# A minibinder against a betaproteobacterial thioesterase domain

The surface covered by this binder combines an exposed strand, a neighbouring helix and the hydrophobic patch between them. It belongs to a thioesterase domain-containing protein from unclassified Betaproteobacteria. All structures and binding effects described here were computed rather than measured, and they could be mistaken.

Target sequence: MQGGMARSLGVRLISLTKKKVVAEMPIKPMHLNRAGRVNGGAIMAFADAVGAAGAVFNLPPGHRSGTIESKSNFFAAGKGPVLKAVSIPLHIGRTTSVWQTTIKNVDGGVAAIVTQTQIVIPAKSPGR

Starting binder, 87 residues: GEEEREKLKKEFENVREFLEENFGGVELVFEPTEEDVEAMVDYLIRMFGKENQVVKLIKEKLEEALRRGVRPNVWEILDQIYRKHFQ

The two are predicted to dock like this:
């Protein structure tokens, strides 16, 4: 029933509109590397979920989206108690959208900026 | 009647499956603001149509959360609809 890496990470979508997605990820032991800092892979998965939600929220009926490119730049260690994300569209087109997600620590410092491209393709018909 | 209940159940399954496919694994627990409630309602109407009975039920629950200042949880709303209308 449930799936996706974002569920296991505890990602919460706080605000979801066509032009902005706000989310948070409370930090749990599973997020941490051996040095006690947030794992870069967890940050990438968080950003992917947030940008993908923006893309999905902009889909026309009968379509789905998927990530075809994602690039992460890490600027500081992620740390508890929560990471905050804001994603905005850089482009929303008929067949692609591009989302930039900024992830911050609670002190306001930027931990990462992630840019991802989402492809827009027809979904299978739910009826016949 | 039974025909209305069957239609409602099919609409419920379609909406739930769609939301699971697109938002499964994240918590849809957003701020109780007019902007966020309107955005979600408009999204559901765009995807399923304004006459979809499940969309109307979700809209009612989101508007209730807004009036009470409580953060709505769409998954809990779907559970509430299921419990009230189906077994």
């Amino acid at each position: 029933m449930q799936g996706g890496m974002a569920r296991s990470l505890g990602v919460r979508l706080i605000s979801l509109t066509k032009k902005k997605v706000v989310a948070e990820m409370p930090i749990k032991p599973m997020h941490l590397n051996r040095a006690g800092r947030v794992n870069g892979g967890a940050i990438m998965a968080f950003a992917d979920a947030v940008g993908a939600a923006g893309a999905v929220f902009n889909l026309p009926p009968g379509h789905r989206s998927g990530t075809i490119e994602s690039k992460s730049n890490f600027f500081a260690a992620g740390k508890g108690p929560v990471l905050k994300a804001v994603s905005i569209p850089l482009h929303i087109g008929r067949t692609t959208s591009v989302w930039q997600t900024t992830i911050k620590n609670v002190d306001g410092g930027v931990a990462a900026i992630v840019t991802q491209t989402q492809i827009v393709i027809p979904a299978k018909s739910p009826g016949r | 009647g039974e025909e209305e209940r069957e239609k409602l159940k099919k609409e419920f399954e379609n909406v739930r499956e769609f939301l699971e496919e697109n938002f499964g694994g994240v918590e849809l627990v957003f701020e109780p603001t007019e902007e966020d409630v309107e955005a979600m309602v408009d999204y559901l109407i765009r995807m399923f149509g304004k006459e979809n009975q499940v969309v109307k039920l979700i809209k009612e629950k989101l508007e209730e959360a807004l009036r009470r200042g409580v953060r709505p949880n769409v998954w809990e709303i779907l559970d509430q609809i299921y419990r009230k209308h189906f077994q």

The target's strand runs from R12 to T17, and its helix presents A53, V56 and F57. R7 lies at one margin of the site, with K18 and the loop around P61 at another. In the starting model, the end of binder helix 1 met the patch, the following loop ran along the strand, and helix 2 stretched from the target's S15 towards P61. Each variant was built on the best design so far, the current lead, and compared with it.

## Helix 1, the loop and helix 2

Variant F23I + G24N was predicted to behave as a severely compromised binder. At the end of helix 1, the binder's F23 had rested against L16, A53 and V56 of the target, whereas isoleucine reached only V56. The new N24 merely grazed the target's R7. A short, branched side chain probably left the patch underfilled, although replacing a flexible glycine at the helix exit may also have cost something. The lead was unchanged.

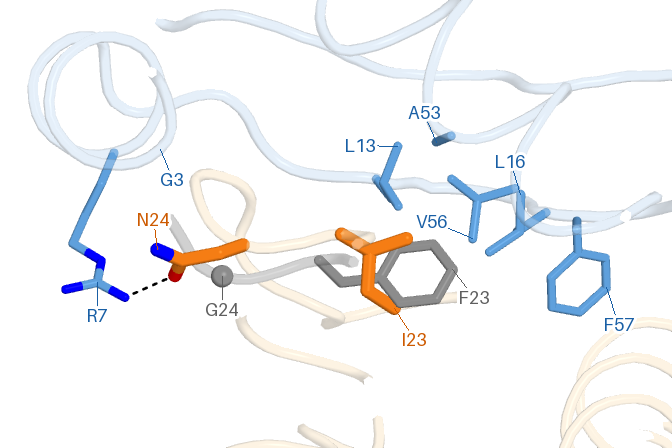
F23->I + G24->N near target R7, L16, A53 and V56, with old side chains in gray, new ones in orange and target residues in blue. The close-ups each come from a single predicted structure, whose polar contacts are dashed; the discussion ignores those that don't recur across predictions.

The E27->N + D36->E variant showed greatly reduced predicted binding and was dropped. In the binder's loop, N27 kept the main-chain hydrogen bonds to target V11 and L13 but gave up the salt bridge to R12. In helix 2, E36 still bonded to the target's S15 but no longer to the backbone of L16. Binder L28 and Y43 also lost contact with target L13 and V56, respectively. The longer glutamate may have sat poorly so close to the strand, but the two mutations could not be separated.

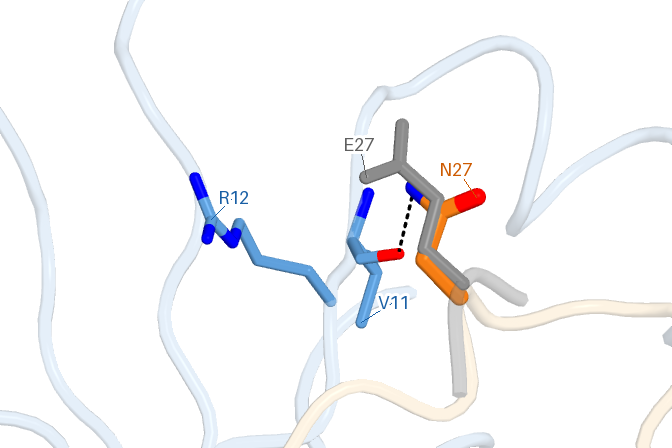
E27->N beside target V11 and R12.

Y43->K + M47->I gave what was likely a poorer binder than the current lead, and it was not kept. On helix 2, Y43 had leaned against the target's V56 and F57. Lysine stayed against F57 and bonded to the backbone of V56, F57 and L59, while the binder's R46 lost its own bonds to that stretch. I47 failed to reach the target's P60 and P61, which methionine had touched. One reading is that lysine just took over from R46 while sacrificing an aromatic surface.

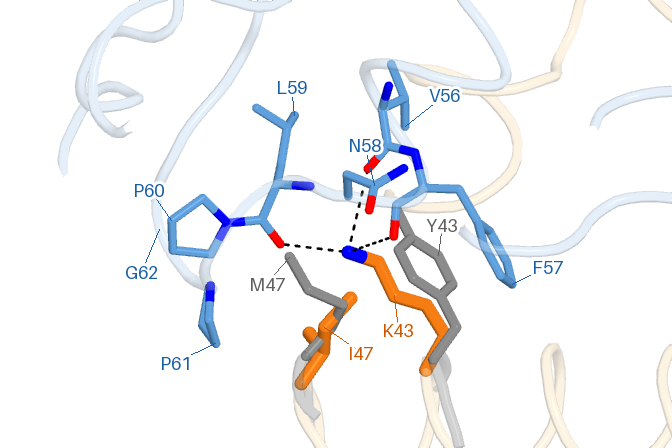
Y43->K + M47->I along the target segment from V56 to G62.

After E31->W, the predicted affinity for the target was about the same, so the lead stood. This binder loop position hydrogen-bonded to target I14 through its main chain, which tryptophan could do equally well. The large ring found no new partner, and the side-chain contacts of binder residues 30 and 31 with I14 disappeared at no evident cost.

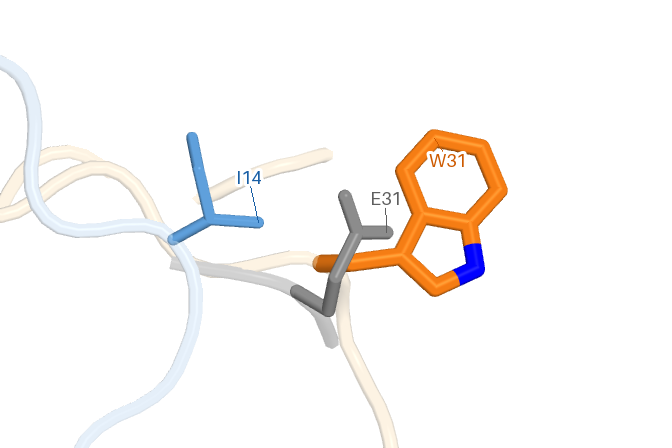
E31->W next to target I14.

## The hydrophobic patch and the strand edge

In this binder, F23->Y was predicted to boost binding, and the variant became the current lead. Tyrosine preserved the ring's contacts with target L16, A53 and V56, added L13, and hydrogen-bonded to the backbone of A53 and F57. The patch thus appeared to offer main-chain polar groups alongside its hydrophobic surface. Tyrosine could serve both, with its ring against the side chains and its hydroxyl against the backbone.

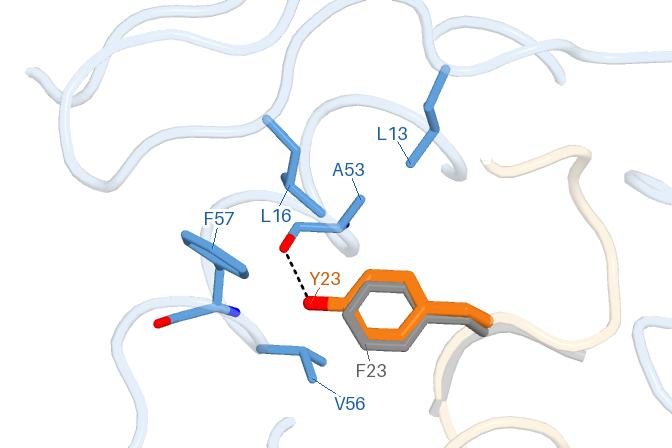
F23->Y among target L13, L16, A53, V56 and F57.

D36->N yielded a binder expected to grip the target about as firmly as the current lead, and it was not adopted here. Asparagine, nearly identical to aspartate in shape, kept the contact and hydrogen bond with the target's S15 but lost the bond to the L16 backbone. Neither that bond nor the negative charge seemed essential.

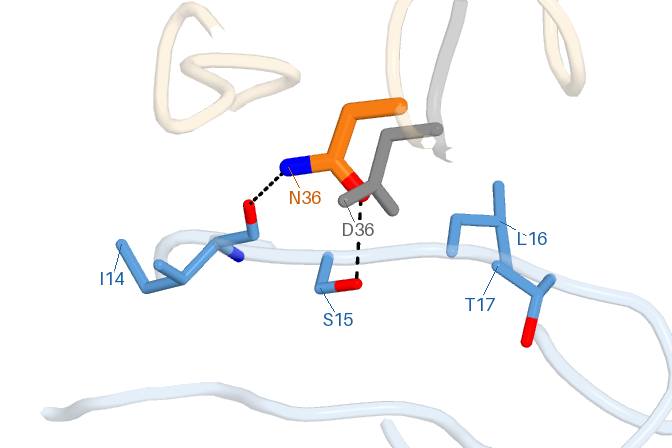
D36->N beside target I14, S15, L16 and T17.

Variant E31->A behaved in the prediction as a binder equivalent to the current lead, which stayed in place. Alanine gave up the side-chain contact with target I14 and retained the main-chain hydrogen bond. With both a very large and a very small replacement tolerated, position 31 appeared to contribute mainly through its backbone.

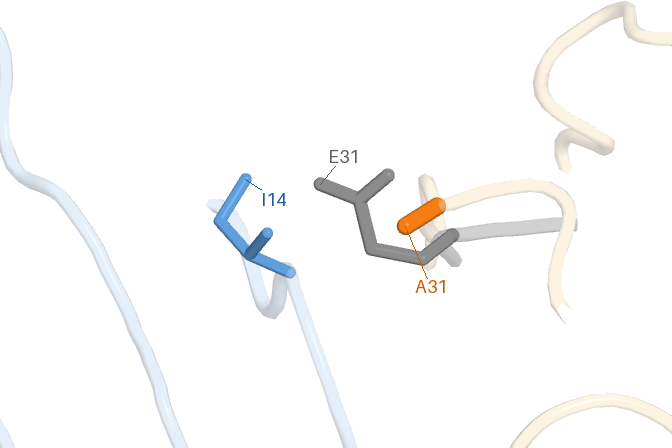
E31->A next to target I14.

The Y23->K + F30->Y variant showed a steep fall in predicted binding and was discarded. In the lead, Y23 occupied the patch and the binder's F30 lay against target L16. The variant could not be placed reliably on the target, so its contacts could not be read. Putting a charge on a hydrophobic surface is a plausible cause, though the added hydroxyl at position 30 may have contributed.

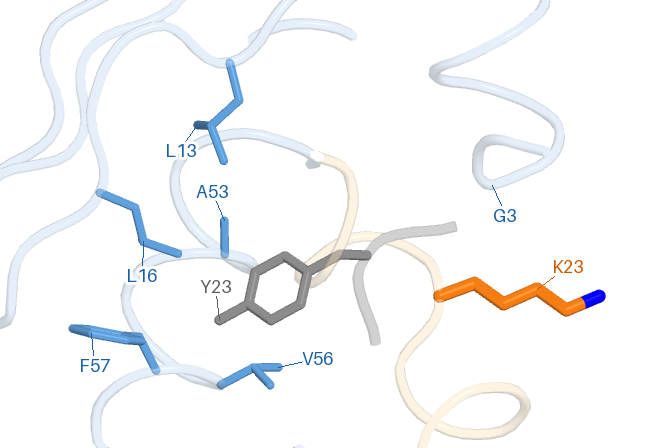
Y23->K with target L13, L16, A53, V56 and F57.

## Helix 2 and its neighbours

M40->F + M47->N produced what was likely a better binder than the current lead, and both mutations were carried forward. Binder M40 had touched the target's F57, while the new phenylalanine lay against L16, a residue also contacted by the binder's Y23. N47 only brushed target P61, giving up methionine's contact with the proline pair, and binder Y43 and R46 lost hydrogen bonds to the backbone of V56 and L59, respectively. Better filling around L16 may have outweighed these losses, but neither mutation was tested alone.

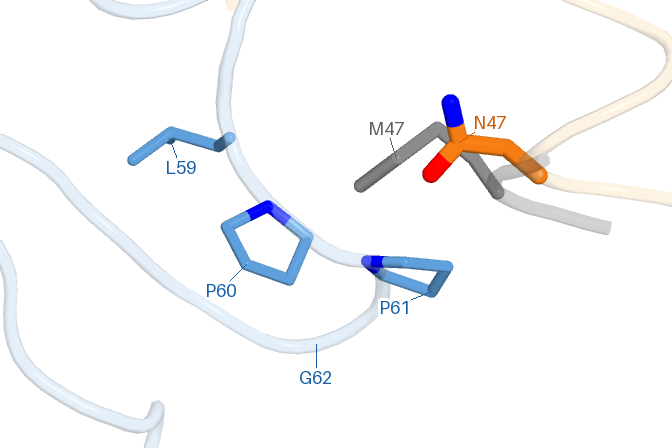
M47->N near target L59, P60, P61 and G62.

After D36->N on this new background, the predicted affinity was higher, and the variant took over as the lead. Asparagine again held the target's S15 and let go of the L16 backbone, but this time it also bonded to the backbone of I14. Unlike a carboxylate, an amide can donate a hydrogen bond to a main-chain carbonyl. The neighbouring changes in helix 2 may have positioned it to do so, which would explain why the same mutation had been neutral earlier.

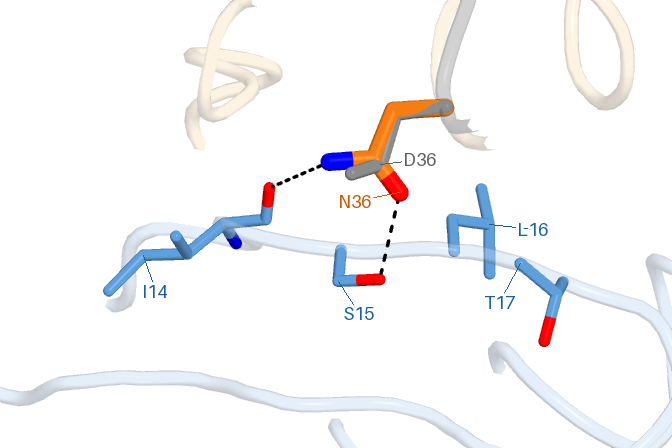
D36->N along the target strand from I14 to T17.

Y23->D was predicted to reduce binding sharply, leaving the lead as it was. Aspartate scarcely reached the target's V56 and lost tyrosine's other contacts, including the hydrogen bonds to A53 and F57. New contacts from binder E31 to target I14 and from Y43 to V56 did not compensate. This mutation isolated position 23, and suggested that a short, charged side chain could neither fill the patch nor reach the backbone beside it.

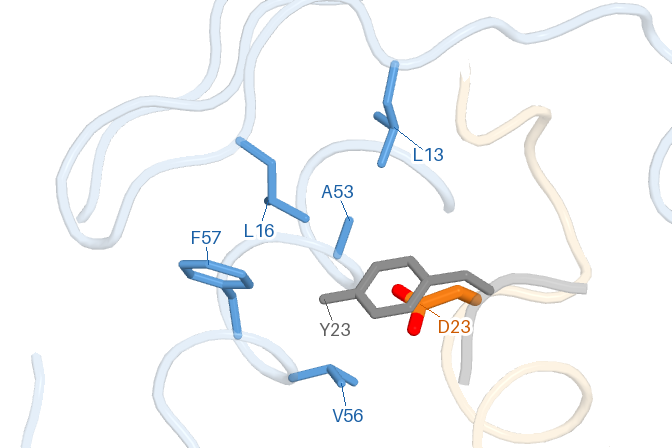
Y23->D among target L13, L16, A53, V56 and F57.

## The rim and the loop side chains

W75->F yielded a binder predicted to hold the target just as firmly as the current lead, and it was not retained. Position 75 lies in binder helix 4, near the target's N-terminal helix. Neither ring made a persistent contact with the target, so there was little to gain or lose.

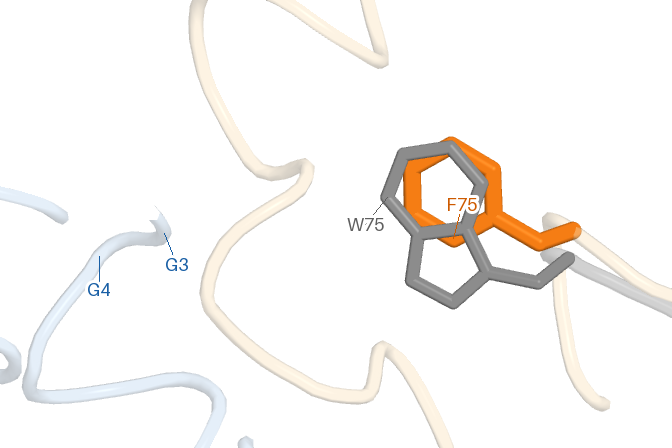
W75->F near target G3 and G4.

Variant Y23->M + E27->W was modelled as a compromised binder and was set aside. Of tyrosine's partners on the target, methionine kept only L16. E27 already lacked its salt bridge to target R12 in this lead, and W27 preserved the main-chain pairing while spreading across R7, G10, V11 and R12. The binder's W75 also came against R7. The extra surface at the rim apparently could not make up for the contacts lost in the patch, although tryptophan may have carried a penalty of its own.

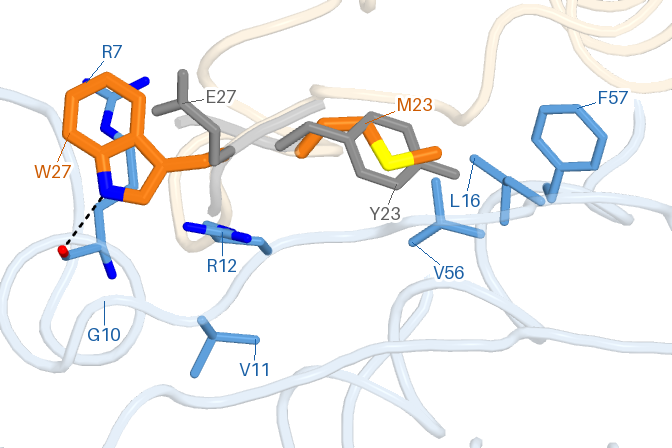
Y23->M + E27->W with target R7, G10, V11, R12, L16, V56 and F57.

The F30->W + W75->T variant showed reduced predicted binding, and the lead was kept. Binder F30 had lain against target L13 and L16, but tryptophan settled against I14 and S15 instead. The binder's F40 lost its contact with L16 too. Position 75 remained away from the target, so the likelier explanation was that the larger ring at 30 disturbed the cluster around L16. An effect of threonine on the binder's fold could not be excluded.

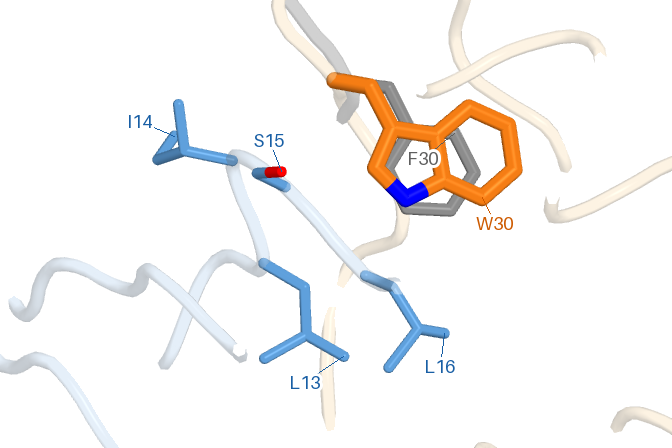
F30->W beside target L13, I14, S15 and L16.

E20->N was likely on par with the current lead and was not taken forward. In binder helix 1, E20 had only skimmed the target's Q2, and asparagine made no lasting contact. So marginal an interaction was apparently dispensable.

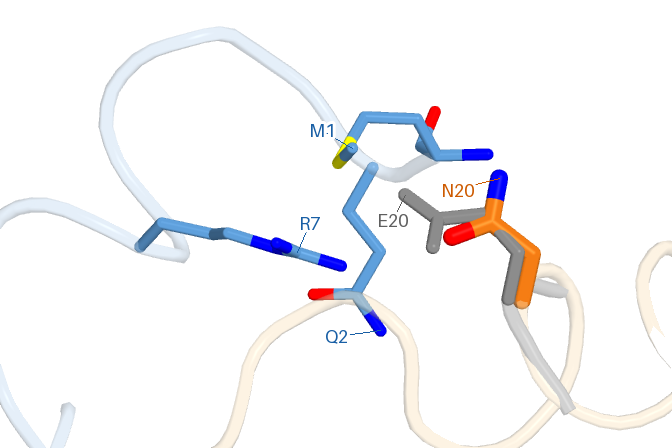
E20->N near target M1, Q2 and R7.

After W75->H, the computed affinity was essentially the same, so the lead again stood. Like tryptophan, the smaller and more polar histidine stayed clear of the target, consistent with position 75 lying outside the working interface.

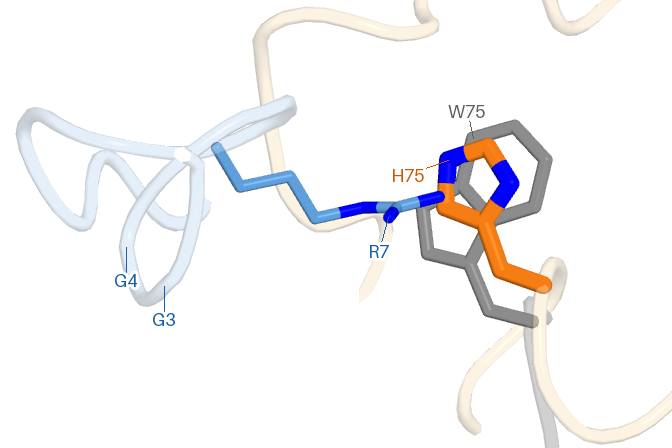
W75->H near target G3, G4 and R7.

E20->L was not predicted to alter binding, and glutamate was retained. Leucine lost the faint contact with target Q2 and found nothing to replace it. A hydrophobic side chain presumably offered no benefit without a surface to bury against.

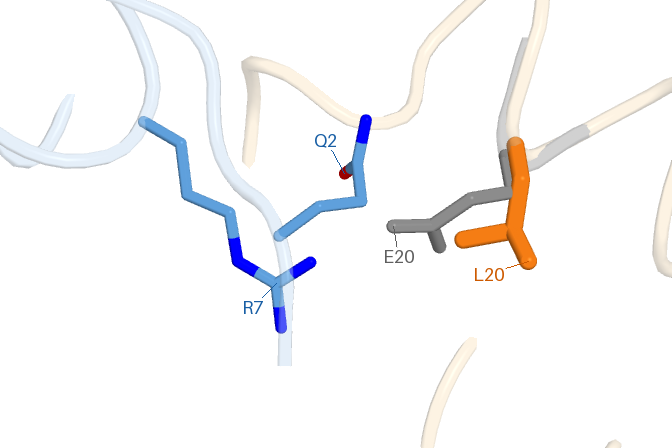
E20->L near target Q2 and R7.

## Around target S15 and R7

N36->H yielded a binder expected to grip the target far less firmly than the current lead, and it was rejected. Histidine still touched and hydrogen-bonded to the target's S15, but the bond to the I14 backbone was gone, as was the contact between binder E35 and target T17. Aspartate had also lacked the I14 bond, so bulk was probably part of the problem. As may have happened with glutamate, a larger side chain could have pushed the start of helix 2 off the strand.

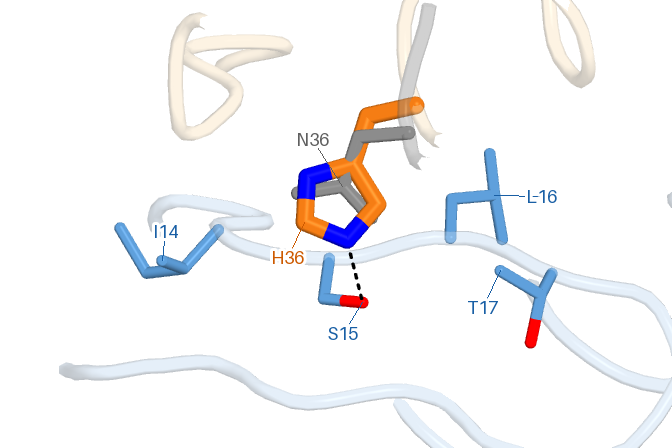
N36->H beside target I14, S15, L16 and T17.

Variant G25->N + V26->P behaved as a weaker binder in the prediction and was not kept. In the binder's loop, G25 had only grazed target R7, whereas asparagine lay against G3 and R7 and bonded to the G3 backbone. Proline retained valine's contacts with target V11 and L13. The contacts therefore did not explain the decline. Losing a glycine and adding a proline may have strained the loop as it approached the strand.

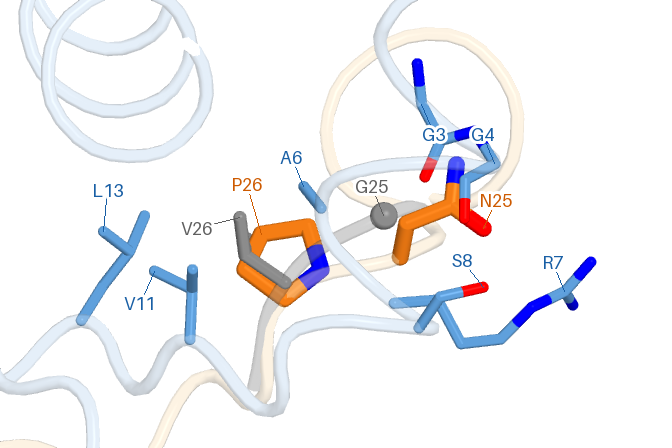
G25->N + V26->P with target G3, R7, V11 and L13.

## What the target asks of a binder

The best design overall carried F23->Y + D36->N + M40->F + M47->N. It was predicted to bind far better than the starting design, with a confidently modelled interface.

Final binder: GEEEREKLKKEFENVREFLEENYGGVELVFEPTEENVEAFVDYLIRNFGKENQVVKLIKEKLEEALRRGVRPNVWEILDQIYRKHFQ

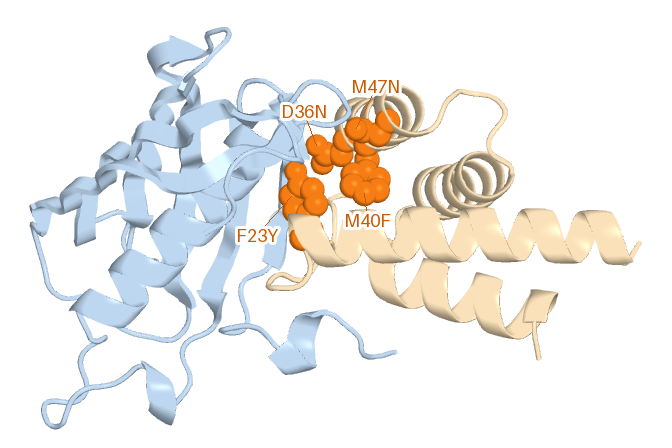
The whole final complex, with the target in pale blue, the binder in pale orange and the side chains that differ from the start as orange spheres.

The predictions favor an aromatic cluster around the target's L16. The best-supported member is tyrosine at binder position 23, which covers L13, L16, A53 and V56 and bonds to the backbone of the target's helix. Phenylalanines at 30 and 40 complete the cluster, and Y43 lies against target F57, though the evidence for these comes from paired mutations.

Along the strand, the models favor a binder loop whose main chain pairs with target V11, L13 and I14 through positions 27, 29 and 31, with hydrophobic V26 and L28 against L13. Position 36 calls for a short polar side chain at the target's S15, preferably asparagine when F40 and N47 are present. Positions 20, 31 and 75 tolerated their single substitutions, and close contact with the target's proline pair appears unnecessary.

The predictions argue against charged or non-aromatic residues at binder position 23 and larger ones at 36. More tentatively, they discourage enlarging the ring at 30, putting lysine at 43, or replacing the glycines and adding proline at the entrance to the loop. No variant that added contacts around the target's R7 improved predicted binding, so the patch and the strand edge deserve priority.